Tuning a minibinder against a Bifidobacterium phage protein

A tyrosine sits among leucines and charged side chains, midway along a helix of a phage minor structural protein from Bifidobacterium. That helix is the main landing site for a 78-residue, two-helix minibinder. All the structures and binding changes here come from computation, not experiment.

The target: MTETIPVWVVIVTAVIGSGATGTITAWVLERVSKRDMTITRDELDAALADSSTIRDLQSKLDRDYERLESSERDRRELRLDVLRLELFNHTGSRTQHERQLEAGKEYIDLGGNGYGHARYEALKHDYVRRENASDWTYQR

The starting binder: MSKEEVREKMEKKIKEFKEDIKEKKEDLKKFEDMLSSGNLKPPFSNPEFLKFIIAFIKFLIEKSEDYVESLKELLSEL

Folding the sequences together gives this model.
Amino acid sequence: MTETIPVWVVIVTAVIGSGATGTITAWVLERVSKRDMTITRDELDAALADSSTIRDLQSKLDRDYERLESSERDRRELRLDVLRLELFNHTGSRTQHERQLEAGKEYIDLGGNGYGHARYEALKHDYVRRENASDWTYQR
Amino acid sequence: MSKEEVREKMEKKIKEFKEDIKEKKEDLKKFEDMLSSGNLKPPFSNPEFLKFIIAFIKFLIEKSEDYVESLKELLSEL
Repeated sequence: MTETIPVWVVIVTAVIGSGATGTITAWVLERVSKRDMTITRDELDAALADSSTIRDLQSKLDRDYERLESSERDRRELRLDVLRLELFNHTGSRTQHERQLEAGKEYIDLGGNGYGHARYEALKHDYVRRENASDWTYQR
Repeated sequence: MSKEEVREKMEKKIKEFKEDIKEKKEDLKKFEDMLSSGNLKPPFSNPEFLKFIIAFIKFLIEKSEDYVESLKELLSEL
């Protein structure tokens, strides 16, 4: 008897079982829904008989998904590190002062800590003072 | 944290992801060779399932390469 099972059933079960969400799940569902993919019962039975190979593949994909899912958070933390370096550098020119104000704004928008907020406010008040006095003389 | 420490942290992440990408590309080649040869072995006897696995690995590589490039851009601002 030739009986077929939609491949999307097998793939969705594996994806849900791995805990994948968001972008990867959406990509899988879109890809499967665009293709008429099936397997025969004999092919499914052969795959189940070699379940260690399928479990190994699922484990690798799950690990890769978890790394990719965390990458945006890791990027944000690295961005905050870069902004902190600029924000806390010595202010030696008007151009640098303006860059530090931009860095401080982004630092706050990304949820940087309160020590950076205090530095940003100090830079902002000093910039306004210099603008009001027409005094762009910076110390080294 | 010093500028050098931040650079080292980013470079370590780039290295780790480049190694992961290399591993995925090696796996991809093995699956592509299996598909092109027509010598499909269990559990990959269904060519449509094998094509899906190949496409999924390509997707993971693409997203990992995007992340590496975003880190290189961040590193260049340092």

Mutations are always in the binder, and each variant is built on and compared with the current lead, initially the starting design.

Is K3R/L74I a gain-of-affinity change? K3, in the first helix, touches target L85, while L74, in the second, meets target L78, R79 and V82. Prediction: no, it reduces affinity. The variant cannot be placed reliably, so its contacts offer no explanation.

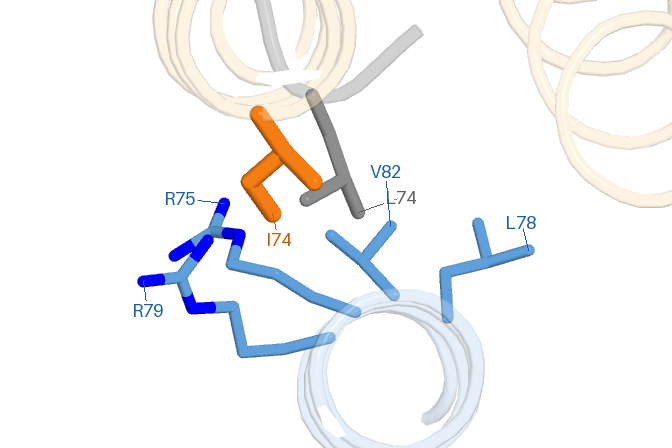
L74I near target R75, L78, R79 and V82, with the old side chain gray, the new one orange and target residues blue. Here and below, any dashes link polar atoms that lie close in one sampled model; the description keeps to bonds found in a majority of the models.

Will the target be bound less tightly after F44K/S64M? Loop residue F44 rests against target T53 and L57, and S64 grazes target L68. Prediction: yes, less tightly. Neither replacement keeps a stable contact, and binder P43 leaves target T53 and I54. Lysine probably suits this largely nonpolar patch poorly.

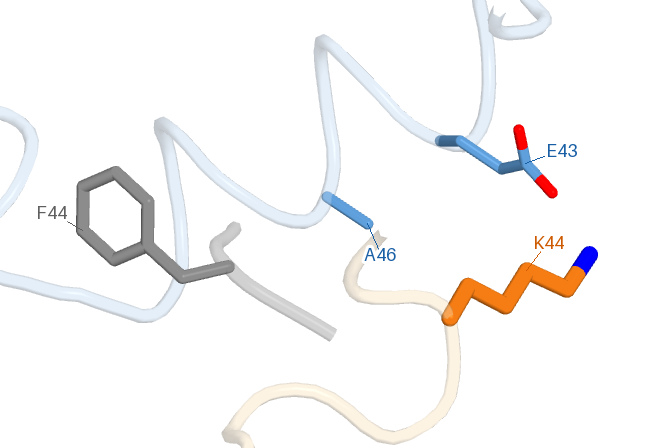
F44K near target E43 and A46, with the old binder overlaid on the new pose.

Is E48K/K63H tolerated without loss of affinity? In the second helix, E48 pairs with target R35 and touches M37, while K63 lies against target L68. Prediction: no, affinity is lost. Putting a positive charge near an arginine could be responsible, but the pose is too uncertain to tell.

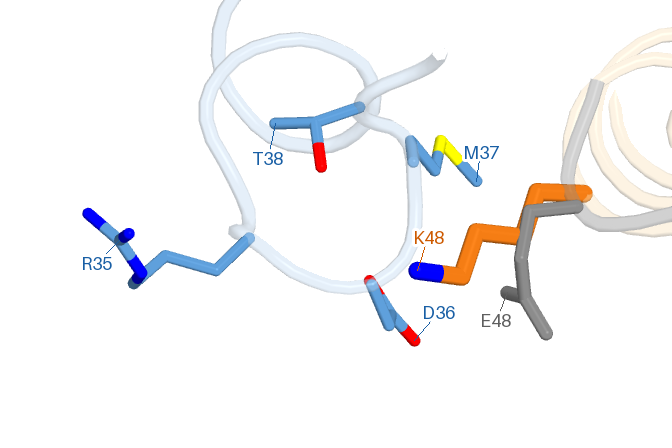
E48K near target R35, D36, M37 and T38.

Does M1P/D20I gain affinity? Terminal M1 brushes target D81 and L85, and D20, in the first helix, forms a salt bridge with target R67. Prediction: yes, affinity improves, making this the current lead. P1 settles against target D81, I20 against target D64 and R67, and binder F17 reaches target L68. Covering the carbon portions of charged side chains may repay the lost bridge, though either mutation could supply the gain.

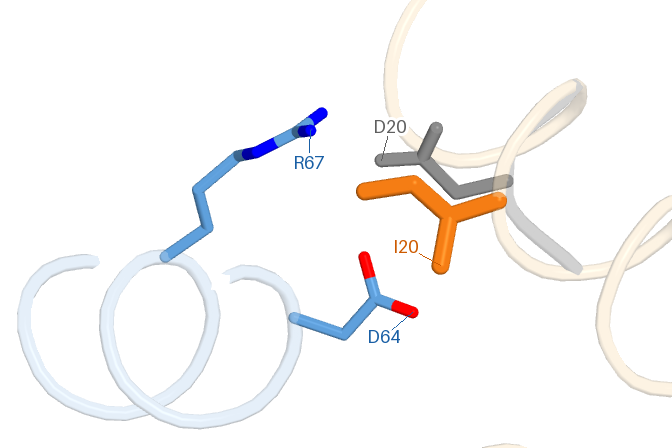
D20I near target D64 and R67.

Will binding weaken after E23N/L71F? E23 bridges to target R63 but sits near the like-charged D64, and L71 skims target R75 and L78. Prediction: no, it stays about as tight, and the lead is unchanged. N23 disengages, while F71 presses against both of those target neighbors. Gains and losses may cancel.

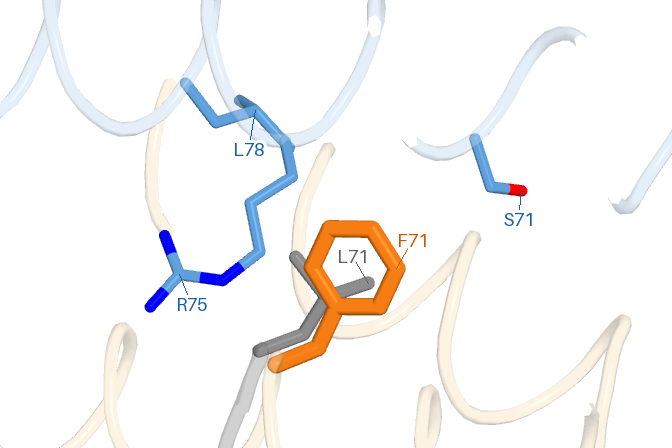
L71F near target S71, R75 and L78.

Is E16Q/L60Y tolerated? E16 forms a salt bridge with target R67, and L60, midway along the second helix, leans on target Y65. Prediction: no, much affinity is lost. Q16 drops the bridge, Y60 shifts to target D64, and binder F17 loses target R67 and L68. The larger ring may disrupt the middle of the interface.

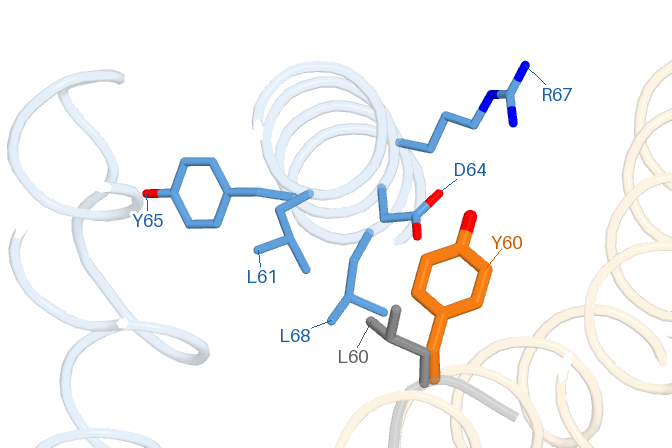
L60Y near target L61, D64, Y65, R67 and L68.

Does F49L/F52E/L74I raise affinity? Early in the second helix, F49 contacts target I11 and I54, and F52 target W27. L74 meets target R75, L78 and R79. Prediction: no, it reduces affinity sharply. L49 only grazes target I11, E52 gains salt bridges to target R31 and R35, and I74 touches target R79 and V82. The new bridges apparently cannot replace the aromatic contacts.

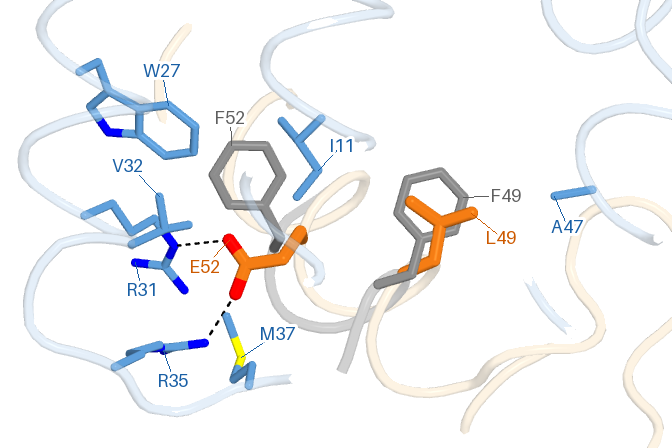
F52E and F49L near target I11, W27, R31, V32, R35, M37 and A47.

Will the target be held less tightly after L74A/E77F? L74 lies against target R75, L78 and R79, and E77, near the binder's C-terminus, pairs with R79. Prediction: yes, far less tightly. No dependable pose emerges, but giving up both nonpolar bulk and a charge pair is a plausible cause.

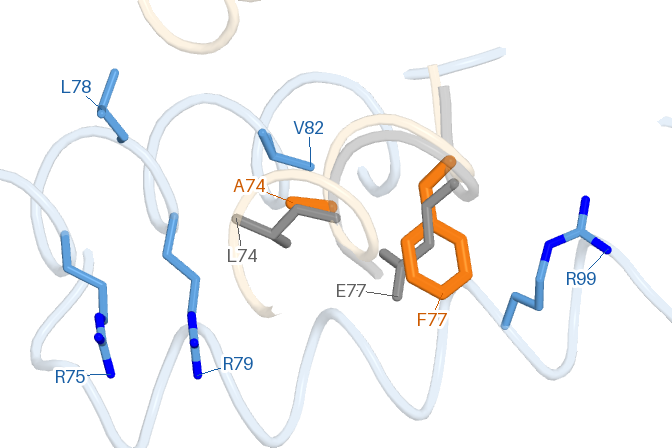
L74A and E77F near target R75, L78, R79, V82 and R99.

Can the binder take L60Y/S70H without losing affinity? L60 contacts target Y65, and S70 just reaches target R75. Prediction: no, the loss is large. H70 lies against target R75, Y60 moves to target D64 and L68, and binder F17 again loses target R67 and L68. The repeated disturbance implicates L60Y, although it is never tested alone.

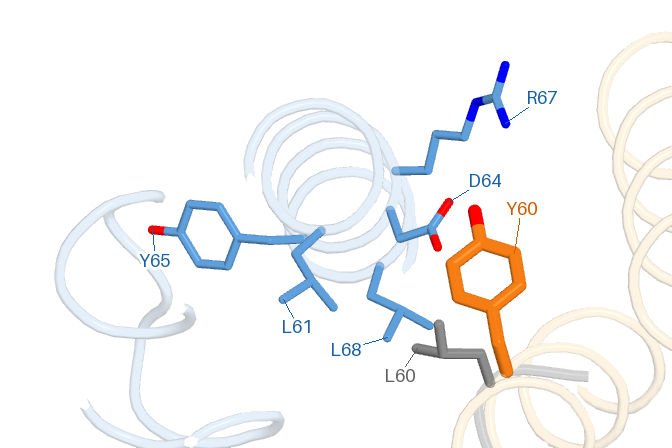
L60Y near target L61, D64, Y65, R67 and L68.

Is F17D/P43S/S70E a gain-of-affinity change? F17 covers target R67 and L68, loop residue P43 meets target A47, T53 and I54, and S70 brushes target R75. Prediction: no, affinity falls steeply. D17 hydrogen-bonds to target S71, S43 hydrogen-bonds to target D50, and E70 touches target R75. Exposed hydrogen bonds compete with water and probably make up little of the lost packing.

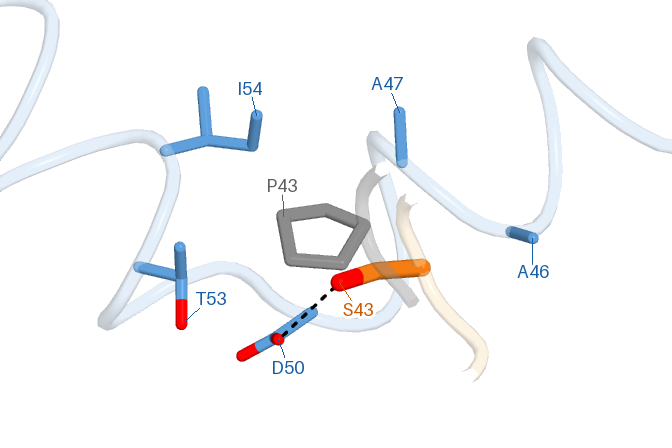
P43S near target A46, A47, D50, T53 and I54.

Will binding be looser after K13Y/L74I? K13, in the first helix, bridges to target D74, while L74 contacts target R75, L78 and R79. Prediction: no, it is tighter, and this becomes the current lead. Y13 spans target D74 and L78, I74 meets target R75 and V82, and binder F56 gains target Y65. Since L74I also appears in two weaker variants, the tyrosine's broad face is the likelier contributor, though that is not isolated.

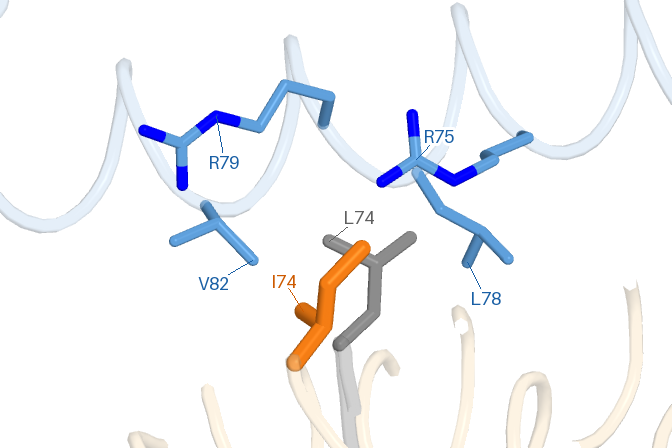
L74I near target R75, L78, R79 and V82.

Is F59Q/S64A tolerated? F59 touches target I24 and Y65, and S64 grazes target L68. Prediction: yes, with affinity about unchanged, so the lead stays. Q59 loses touch with the target, while binder A64 and L60 close against target L68, possibly compensating.

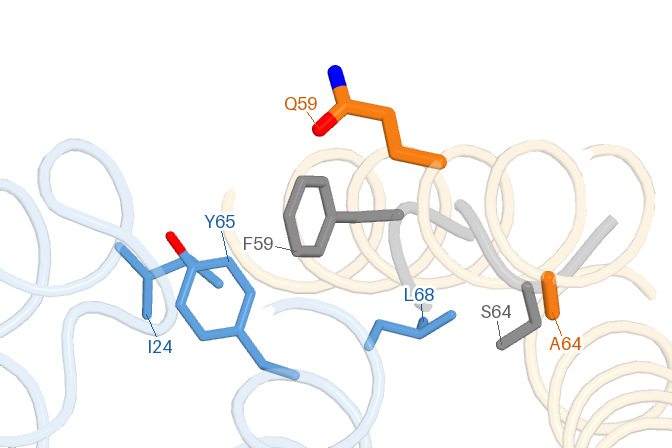
F59Q and S64A near target I24, Y65 and L68.

Does I20A/L78V improve affinity? In this lead, I20 only skims target D64 and R67, and the binder's terminal L78 skims target V82 and L85. Prediction: no, it reduces affinity greatly. A20 hardly reaches target R67, V78 rests on target V82, and binder E16 loses its bridge to R67. Position 20 may support its neighbors, but these modest shifts do not fully explain the drop.

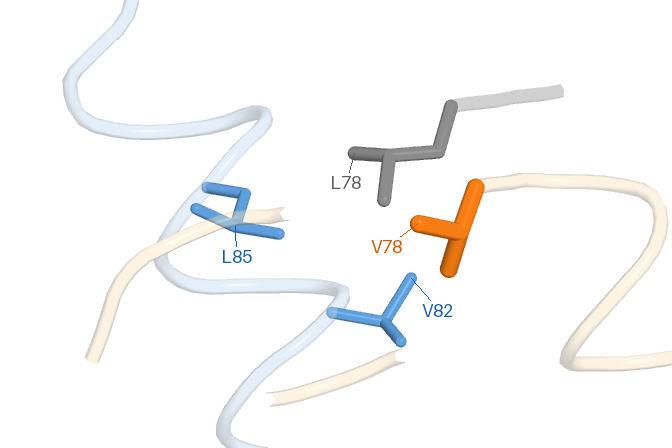
L78V near target V82 and L85.

Will the target be bound less tightly after F52M/S64E? F52 now contacts target V12, and S64 lightly touches target L68. Prediction: yes, less tightly. M52 reaches target V7, I11, V32 and M37, E64 grazes target D64 and L68, and binder F56 loses target Y65. Losing a rigid ring or placing an acid beside D64 could each be costly.

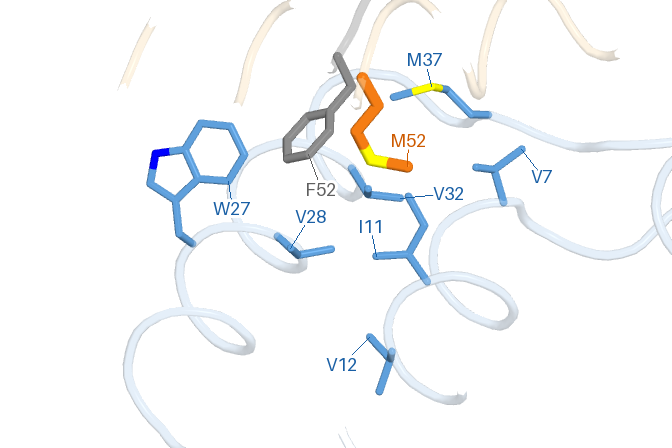
F52M near target V7, I11, V12, W27, V28, V32 and M37.

Is M10A/D27I/I53L tolerated without loss of affinity? In the first helix, M10 touches target L78 and D27 pairs with target K60. In the second, I53 meets target L57. Prediction: yes, and affinity even improves, so this becomes the current lead. A10 only brushes target L78, I27 has no lasting contact, L53 keeps target L57, and binder K24 gains target L61 while escaping the like-charged K60. Alanine and leucine favor helices, which may help, but the contacts single out no mutation.

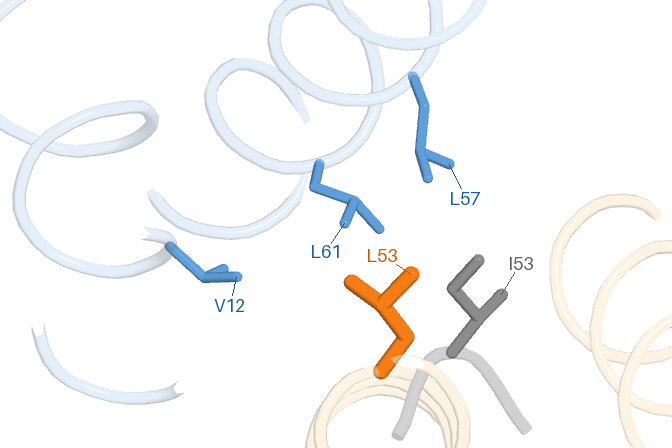
I53L near target V12, L57 and L61.

Does F56Y/I57E gain affinity? In the second helix, F56 lies against target L61 and Y65, and I57 grazes L61. Prediction: no, affinity is about the same, and the lead stands. Y56 keeps target L61 but loses Y65, and E57 skims target L57 and L61. Retaining a ring at 56 may be enough.

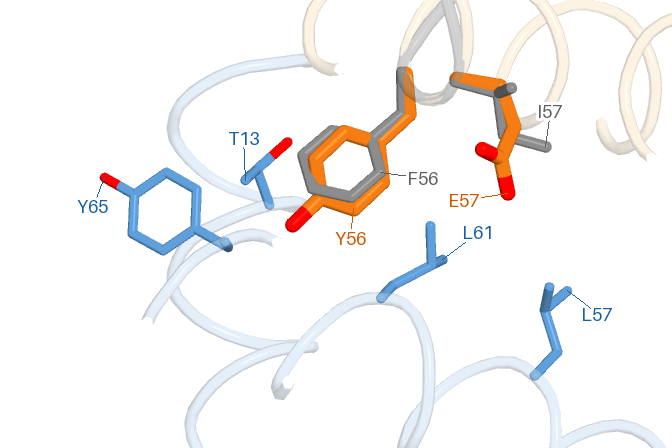
F56Y and I57E near target T13, L57, L61 and Y65, with the old binder overlaid on the new pose.

The best design overall carries M1P/M10A/K13Y/D20I/D27I/I53L/L74I. It is predicted to bind far better than the starting design, with a confidently modelled interface.

Its sequence: PSKEEVREKAEKYIKEFKEIIKEKKEILKKFEDMLSSGNLKPPFSNPEFLKFLIAFIKFLIEKSEDYVESLKEILSEL

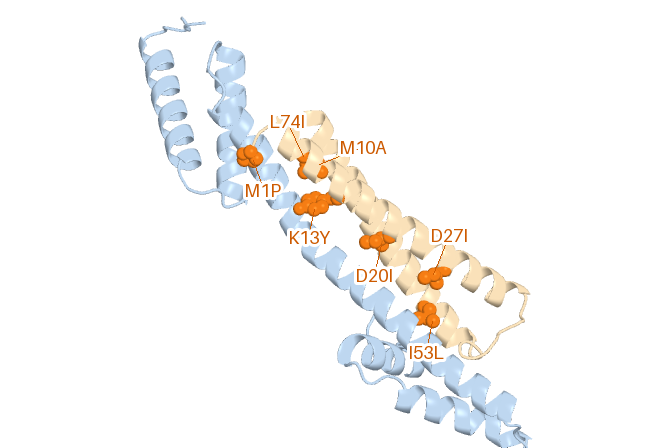
The final complex, with the target pale blue, the binder pale orange and side chains that differ from the start as orange spheres.

For this target, the predictions favor nonpolar coverage along the long helix, even over its charged residues. At one end, binder P43 and F44 cover target T53 and I54, with the F49 and F52 rings reaching target W8, V9 and V12. In the middle, the preferred set is leucines at binder 53 and 60, a ring at 56, F17 against target R67 and L68, and I20 against target D64. Further along, Y13 covers target D74 and L78, and a branched nonpolar residue at 74 meets target R75. The best design also keeps binder acids at 16 and 77 paired with target R67 and R79.

Because mutations always come in groups, the cautions are inferences. The predictions argue against charges at binder 17, 44 and 52, tyrosine at 60, and trimming 20 or 74 to alanine. Binder positions 23, 57, 59 and 71 look more forgiving.